Substitutions in a minibinder against a rhodanese domain-containing protein

The target is a rhodanese domain-containing protein from Neocallimastigaceae.

Target sequence: MGNLISGISNDDRISCEEYNEILKSNKPHVLIDVRPKGAFQAGALENAINIPKADLVDNVERIQDLLKKKAEEVNENEVPLYLICRSGITSSLSIPILKKQGIISKDVKGGLLEWKSKINPQFPI

Starting binder sequence: SMLQEIIKELVRFIEKNNLPDEEIIEVIEELKELLEYDLSEDDREFVKKEIEKLKEIIERQNQ

Here is the predicted structure of the unmutated complex.
Amino acid sequence: MGNLISGISNDDRISCEEYNEILKSNKPHVLIDVRPKGAFQAGALENAINIPKADLVDNVERIQDLLKKKAEEVNENEVPLYLICRSGITSSLSIPILKKQGIISKDVKGGLLEWKSKINPQFPI
Amino acid sequence: SMLQEIIKELVRFIEKNNLPDEEIIEVIEELKELLEYDLSEDDREFVKKEIEKLKEIIERQNQ
């Protein structure tokens, strides 16, 4: 039974273009890169915080604190959480994992592969 | 399923953009990892089919 997968919807995903607009407009948010540490160290978006997918459940309090801190910095009740990975597969699977822990998130469709193709051809992946 | 749609979009992106072999190989490894999850039989067969499709793309690129 594909319980994790049935919890994903298109409303839970944003395009690379939409995420680029969020960055260009300085809209407050937290970005988590769910790739393994080695991949993250080889190249990542500047504002990304690395928490590999395998560690998400063990880092729920840290994620909540990151969201709370960002919201406080911008005087808001909450800020959105975005997830990214290499291809969009792992980040999409992470959405229901975090939702089961009470954390709402969206992922960037197509991940860093589409980011490199559509937004920044110099991105090192 | 939604998983199948995500993978279809990824494979079409790979074909359309002529990604280099090493990037396609990394996607194949991601898909193989996905087979370790408790997938429905329908999703499992779809993932296996898409892995073979990506291997064919690599073969075509190396002609």

All structures and binding changes here are computed predictions, and none is confirmed by measurement.

Variant 1. Q: In the binder's first helix, I6 rests against target R13, and L10 against target S87 and I89. Might I6F with L10I make a weaker binder? A: Yes, a much weaker one is predicted, so the starting design remains the current lead. No reliable bound arrangement emerges. A bulky ring or a branch near the backbone may spoil the fit, but the two effects cannot be separated.

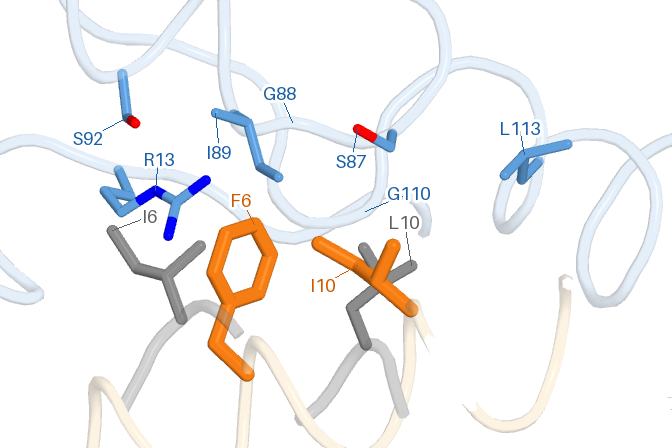
I6F and L10I near target R13, S87 and I89, with old side chains gray, new ones orange and target residues blue. In every panel, a dashed line is a polar contact in that particular model; only those that persist from model to model count as bonds in the text.

Variant 2. Q: Binder loop residue L19 lies against target L113, while L31 in the second helix grazes target I89. Could L19M with L31W weaken the interaction? A: Yes, it likely weakens it greatly. The binder finds no dependable placement, perhaps because tryptophan needs more room than is available, though methionine may contribute.

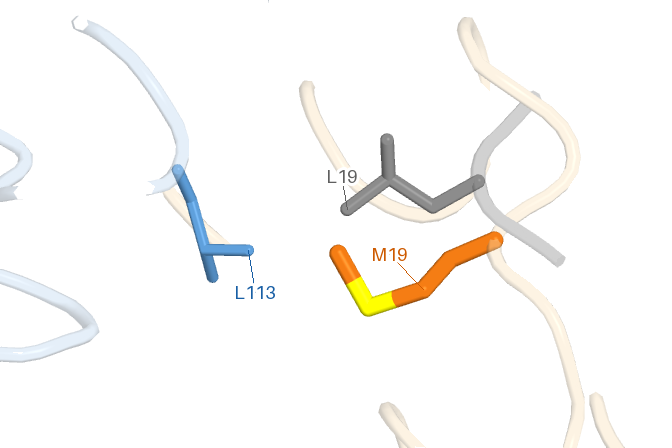
L19M beside target L113.

Variant 3. Q: E23, in the binder's second helix, has a salt bridge to target K116 and a backbone hydrogen bond with target R86. In which direction does E23Q move binding? A: Upward: predicted binding improves, and this becomes the current lead. Q23 trades those links for contact with target L113, and binder I6 reaches target I8. A neutral amide may sit more comfortably than a charge beside leucine.

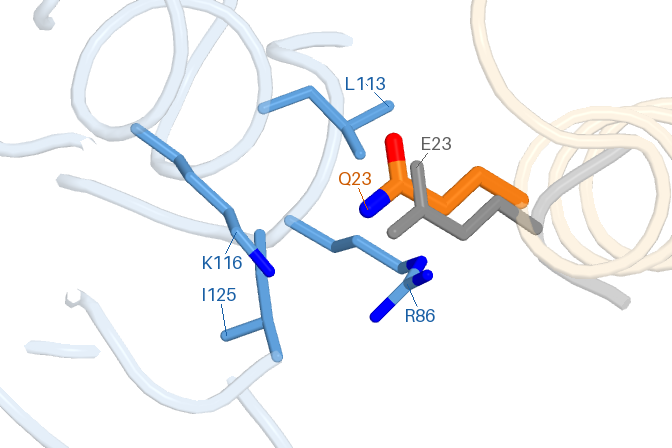
E23Q with target R86, L113, K116 and I125.

Variant 4. Q: F13, in the binder's first helix, covers target L113, E114 and S117, and binder Q23 also touches L113. True or false: F13K with Q23E strengthens binding. A: False; predicted binding gets far weaker. K13 forms a salt bridge with target E114, but both positions leave L113, and binder N17 loses its hydrogen bond to target S117. The charge pair probably cannot replace the ring's broad contact, although Q23E also undoes the earlier gain.

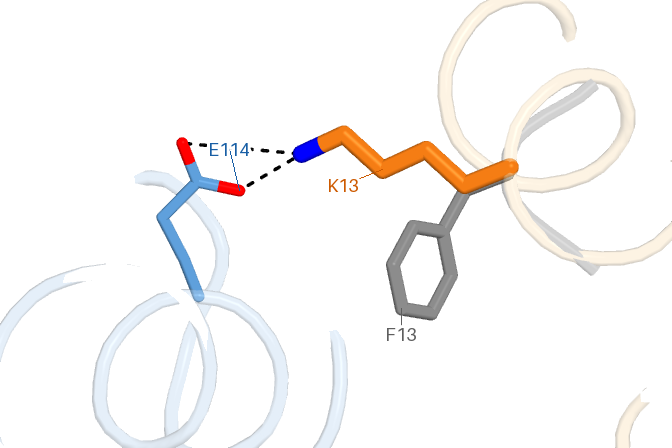
F13K beside target E114, with the old binder overlaid on the new pose.

Variant 5. Q: Binder L10 sits against target S87 and I89, and second-helix E26 against target R86. Is L10E with E26Y expected to keep, gain or lose binding? A: It is likely to lose a great deal, and no convincing complex forms. Burying a carboxylate in leucine's place is a plausible cost, as is removing an acid beside arginine.

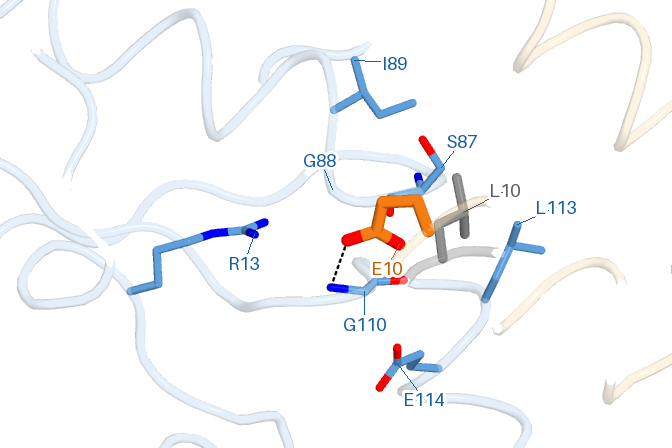
L10E among target S87, I89 and L113.

Variant 6. Q: The binder's first-helix L3 touches target I5, and its second-helix E30 hydrogen-bonds to target S87. Does L3F with E30I bring stronger binding than the current lead? A: No, predicted binding weakens sharply, leaving the binder's position uncertain. Isoleucine cannot supply that side-chain hydrogen bond, and phenylalanine may crowd its neighbours; either could matter.

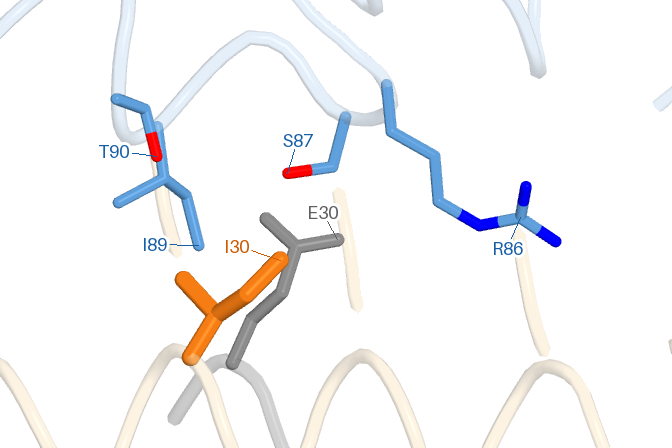
E30I near target R86, S87, I89 and T90.

Variant 7. Q: E9, in the binder's first helix, only brushes target R13 and K109. Would E9L make a weaker binder? A: Yes, it is predicted to be weaker. L9 finds no lasting partner, and contacts from binder I6 to target I8 and binder L31 to target I89 disappear. An acid may suit this positively charged edge even without close contact.

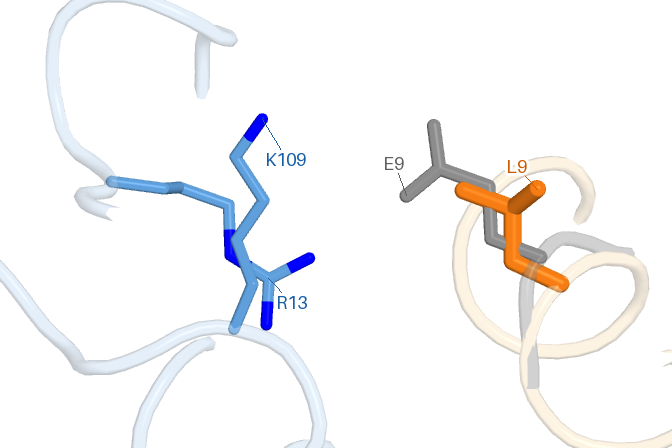
E9L near target R13 and K109.

Variant 8. Q: Binder F13 spans target L113, E114 and S117, while binder L31 leans on target I89. Could F13V with L31M weaken the interaction? A: Yes, a large loss is expected. V13 hardly reaches target L113 and E114, and M31 only skims I89. Valine seems too short to replace the ring, but both sites lose packing.

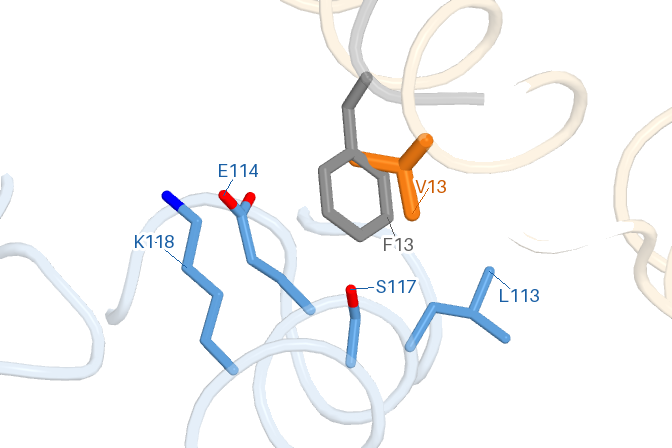
F13V facing target L113, E114 and S117.

Variant 9. Q: The binder's second-helix L34 contacts target I89, and its loop residue Y37 hydrogen-bonds to target K53 and touches L93. Which way does binding go with L34D and Y37F? A: Strongly upward in the prediction, and both substitutions enter the current lead. D34 hydrogen-bonds to target T90 and touches L93, while F37 nestles among target I5, K53, T90, L93 and I97. Binder L3 now meets target L93, and binder I6 and I7 meet target I89, although hydrogen bonds to target S87 and S117 vanish. Losing the hydroxyl may let the ring settle into a largely nonpolar site while aspartate satisfies its polar rim; neither substitution is tested alone.

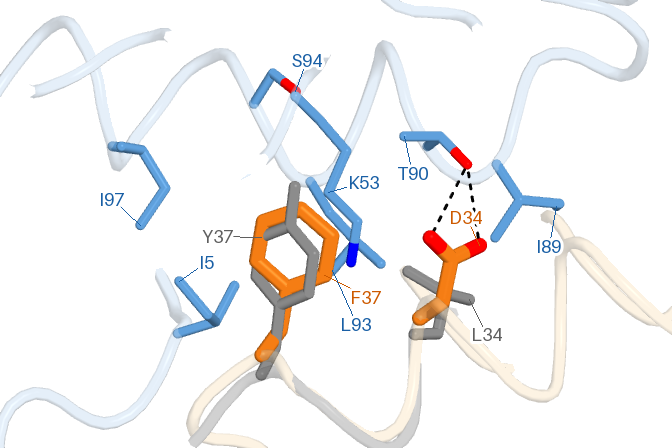
Y37F and L34D among target I5, K53, T90, L93 and I97, with the old binder overlaid on the new pose.

Variant 10. Q: Binder R12 in the first helix and R44 in the third have no persistent target contacts. True or false: R12D with R44K strengthens binding. A: False; predicted binding gets weaker. Neither replacement engages the target, so contacts do not explain the loss.

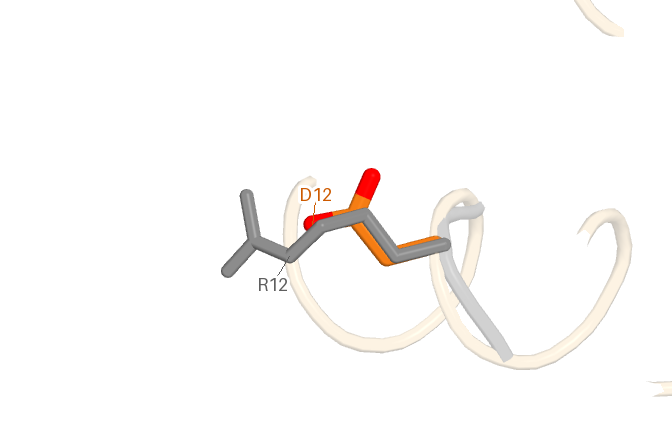
R12D, with no target residue close enough to draw.

Variant 11. Q: Binder E26 now forms a salt bridge with target R86, and binder loop residue L39 touches target I5. Should E26N with L39M keep, gain or lose binding? A: It is likely to lose binding. N26 still touches target R86 but lacks the charge, M39 leaves target I5, and binder F37 slips off target L93 and I97. Both the missing charge pair and the looser loop could contribute.

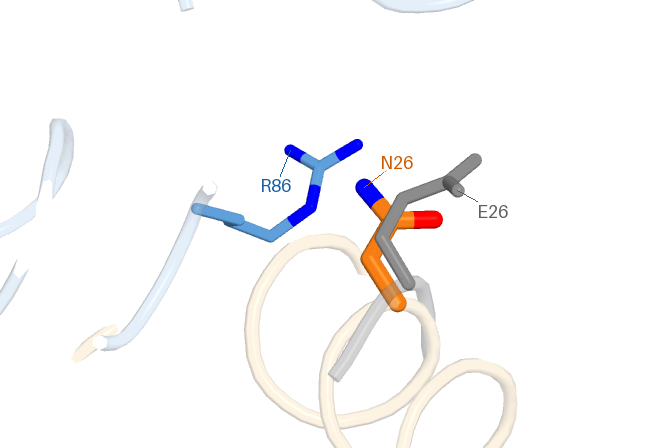
E26N beside target R86.

Variant 12. Q: Binder L10 lies against target S87 and I89. Does L10T alone give stronger binding than the current lead? A: No, predicted binding weakens greatly. T10 keeps target I89 but loses S87. Threonine is shorter and more polar, which suggests that this site needs leucine's nonpolar reach.

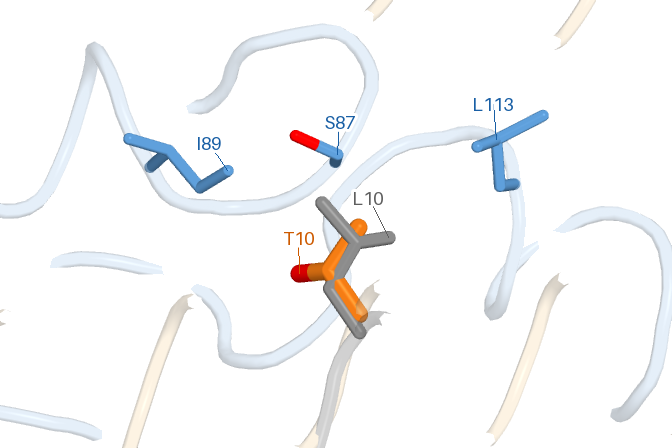
L10T with target S87, I89 and L113.

Variant 13. Q: Binder L10 contacts target S87 and I89, while binder D34 hydrogen-bonds to target T90 and touches L93. Might L10A with D34L make a weaker binder? A: Yes, far weaker by prediction. A10 retains only target I89, L34 touches target I89 and L93 without the T90 bond, and binder E30 loses its salt bridge to target R86. Shortening position 10 again looks costly, though the lost polar links may share responsibility.

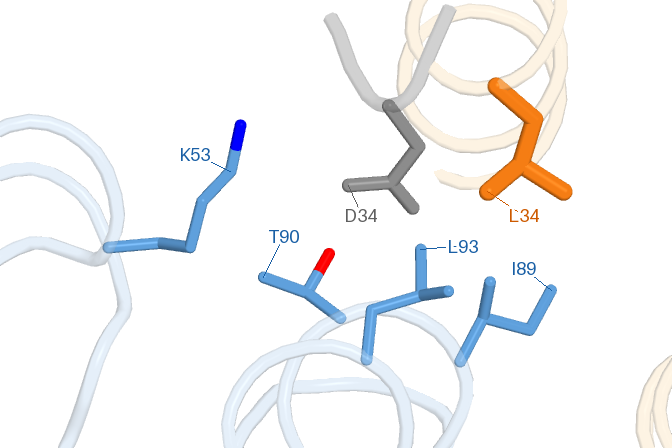
D34L among target K53, I89, T90 and L93.

Variant 14. Q: The binder's first-helix M2 rests on target I8 and N10, and its second-helix V27 skims target R86, S87 and L113. Could M2E with V27T weaken the interaction? A: Yes, it likely weakens it greatly. T27 gains a hydrogen bond to target R86, but E2 keeps only target I8, binder L19 leaves target L113, and binder D34 loses its bond to target T90. The added polarity seems to disrupt more than it supplies.

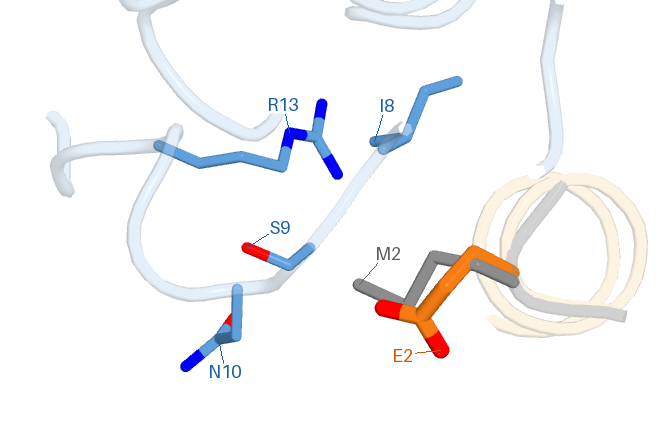
M2E near target I8, S9, N10 and R13.

Variant 15. Q: Binder I6 touches target R13 and I89, and binder E30 pairs with target R86. In which direction do I6Y and E30Q move binding? A: Steeply downward in the prediction, with no trustworthy bound arrangement. As in variant 1, a ring at position 6 may be too large, but glutamine also removes the charge needed for the salt bridge.

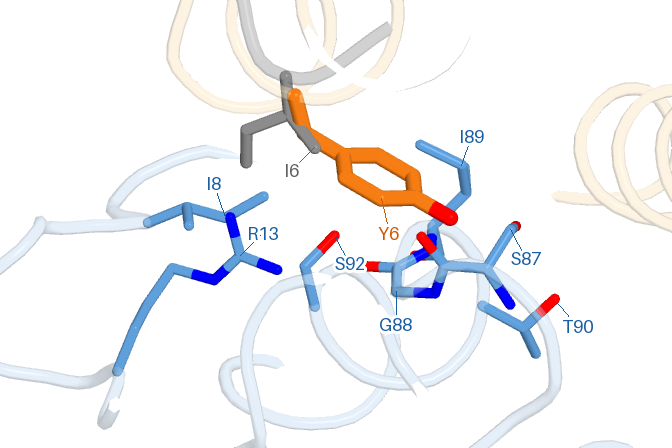
I6Y near target I8, R13 and I89, with the variant overlaid on the earlier design's pose.

Variant 16. Q: In the binder's loops, L19 touches target L113, and F37 sits among target I5, K53, T90, L93 and I97. True or false: L19Y with F37N strengthens binding. A: False; predicted binding gets much weaker. Y19 keeps target L113 and hydrogen-bonds to its backbone, while N37 makes only a hydrogen bond to target K53. Losing the ring's extensive packing is the likelier cause, although it is not isolated.

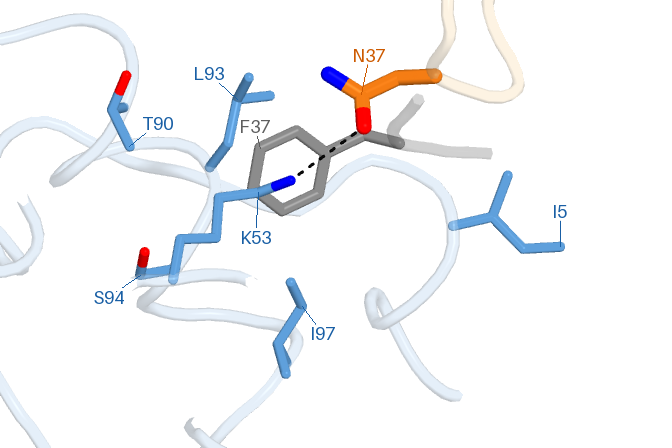
F37N among target I5, K53, T90, L93 and I97.

Variant 17. Q: Binder L3 now rests against target L93. Is L3Q expected to keep, gain or lose binding? A: It is likely to lose heavily. Q3 still touches target L93 and adds a hydrogen bond to target S92, but binder E26 loses its salt bridge to target R86, and binder E33 and F37 lose their links to target K53. A polar group here may shift the whole binder out of its favored position.

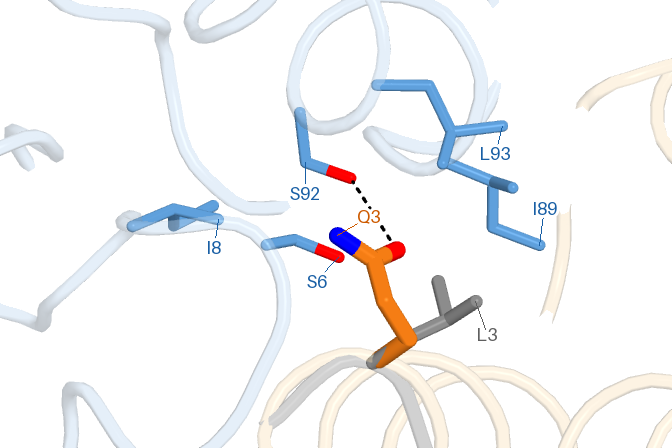
L3Q near target I8, I89, S92 and L93.

Variant 18. Q: Binder loop residue D38 touches target L4 and shares a backbone hydrogen bond with target I5, which binder L39 also contacts. Does D38E with L39I bring stronger binding than the current lead? A: No, predicted binding weakens. E38 keeps target L4 but loses the backbone bond, I39 only grazes target L4 and L93, and binder F37 leaves L93. This loop appears sensitive to shape even when the chemistry is conserved.

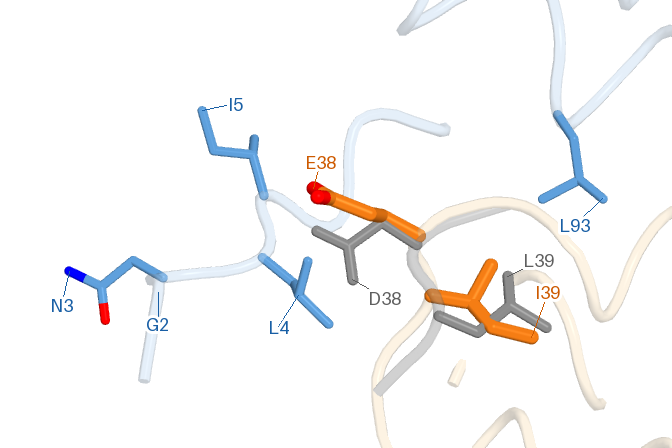
D38E and L39I near target L4, I5 and L93.

Variant 19. Q: In the binder's second helix, I25 has no lasting target contact, and E30 lies against target R86 in a salt bridge. Would I25K with E30D make a weaker binder? A: Not weaker; it is predicted to be stronger, and becomes the current lead. D30 keeps the salt bridge with less packing, while K25 stays clear of the target. A shorter acid may hold the pair with less flexibility, and lysine may suit an exposed position, but the contacts do not settle the cause.

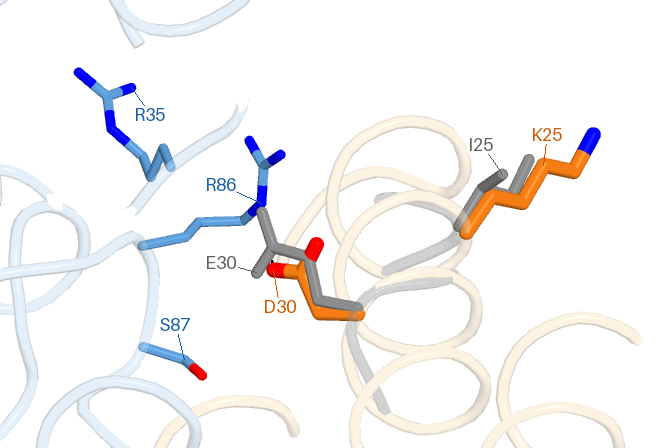
E30D and I25K with target R35, R86 and S87.

The best design overall is variant 19, which carries E23Q, I25K, E30D, L34D and Y37F. It is predicted to bind far better than the start, with a confidently modelled interface.

Final binder sequence: SMLQEIIKELVRFIEKNNLPDEQIKEVIEDLKEDLEFDLSEDDREFVKKEIEKLKEIIERQNQ

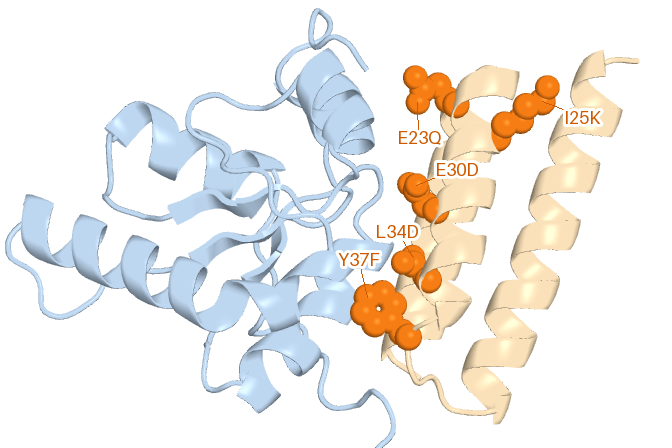
The final complex, with the target pale blue, the binder pale orange and the side chains that differ from the start as orange spheres.

The predictions favor a nonpolar centre over target I89 and L93, supplied by binder L3, I6, I7, L10 and L31. Leucine at 3 and 10 has the clearest support, since a single polar substitution at either is costly. They also favor phenylalanine at binder 13, over target L113, E114 and S117, and at binder 37, among target I5, K53, T90, L93 and I97. Binder M2 and L19 extend the packing to target I8 and L113, while D38 and L39 hold the loop against target L4 and I5.

Around this centre, the predictions favor acids at binder 26 and 30 for target R86, and aspartate at 34 for target T90 and, in the final model, K53. At binder 23 they prefer neutral glutamine, which ends up hydrogen-bonded to the backbone of target I125.

They disfavor shrinking the nonpolar anchors, making them polar, reshaping the loop at binder 38 and 39, or replacing peripheral binder E9 with leucine. Aromatic rings at binder 3, 6 and 31 also look risky, though each appears only alongside another substitution. A new hydrogen bond or salt bridge does not guarantee better predicted binding, especially when existing packing is lost.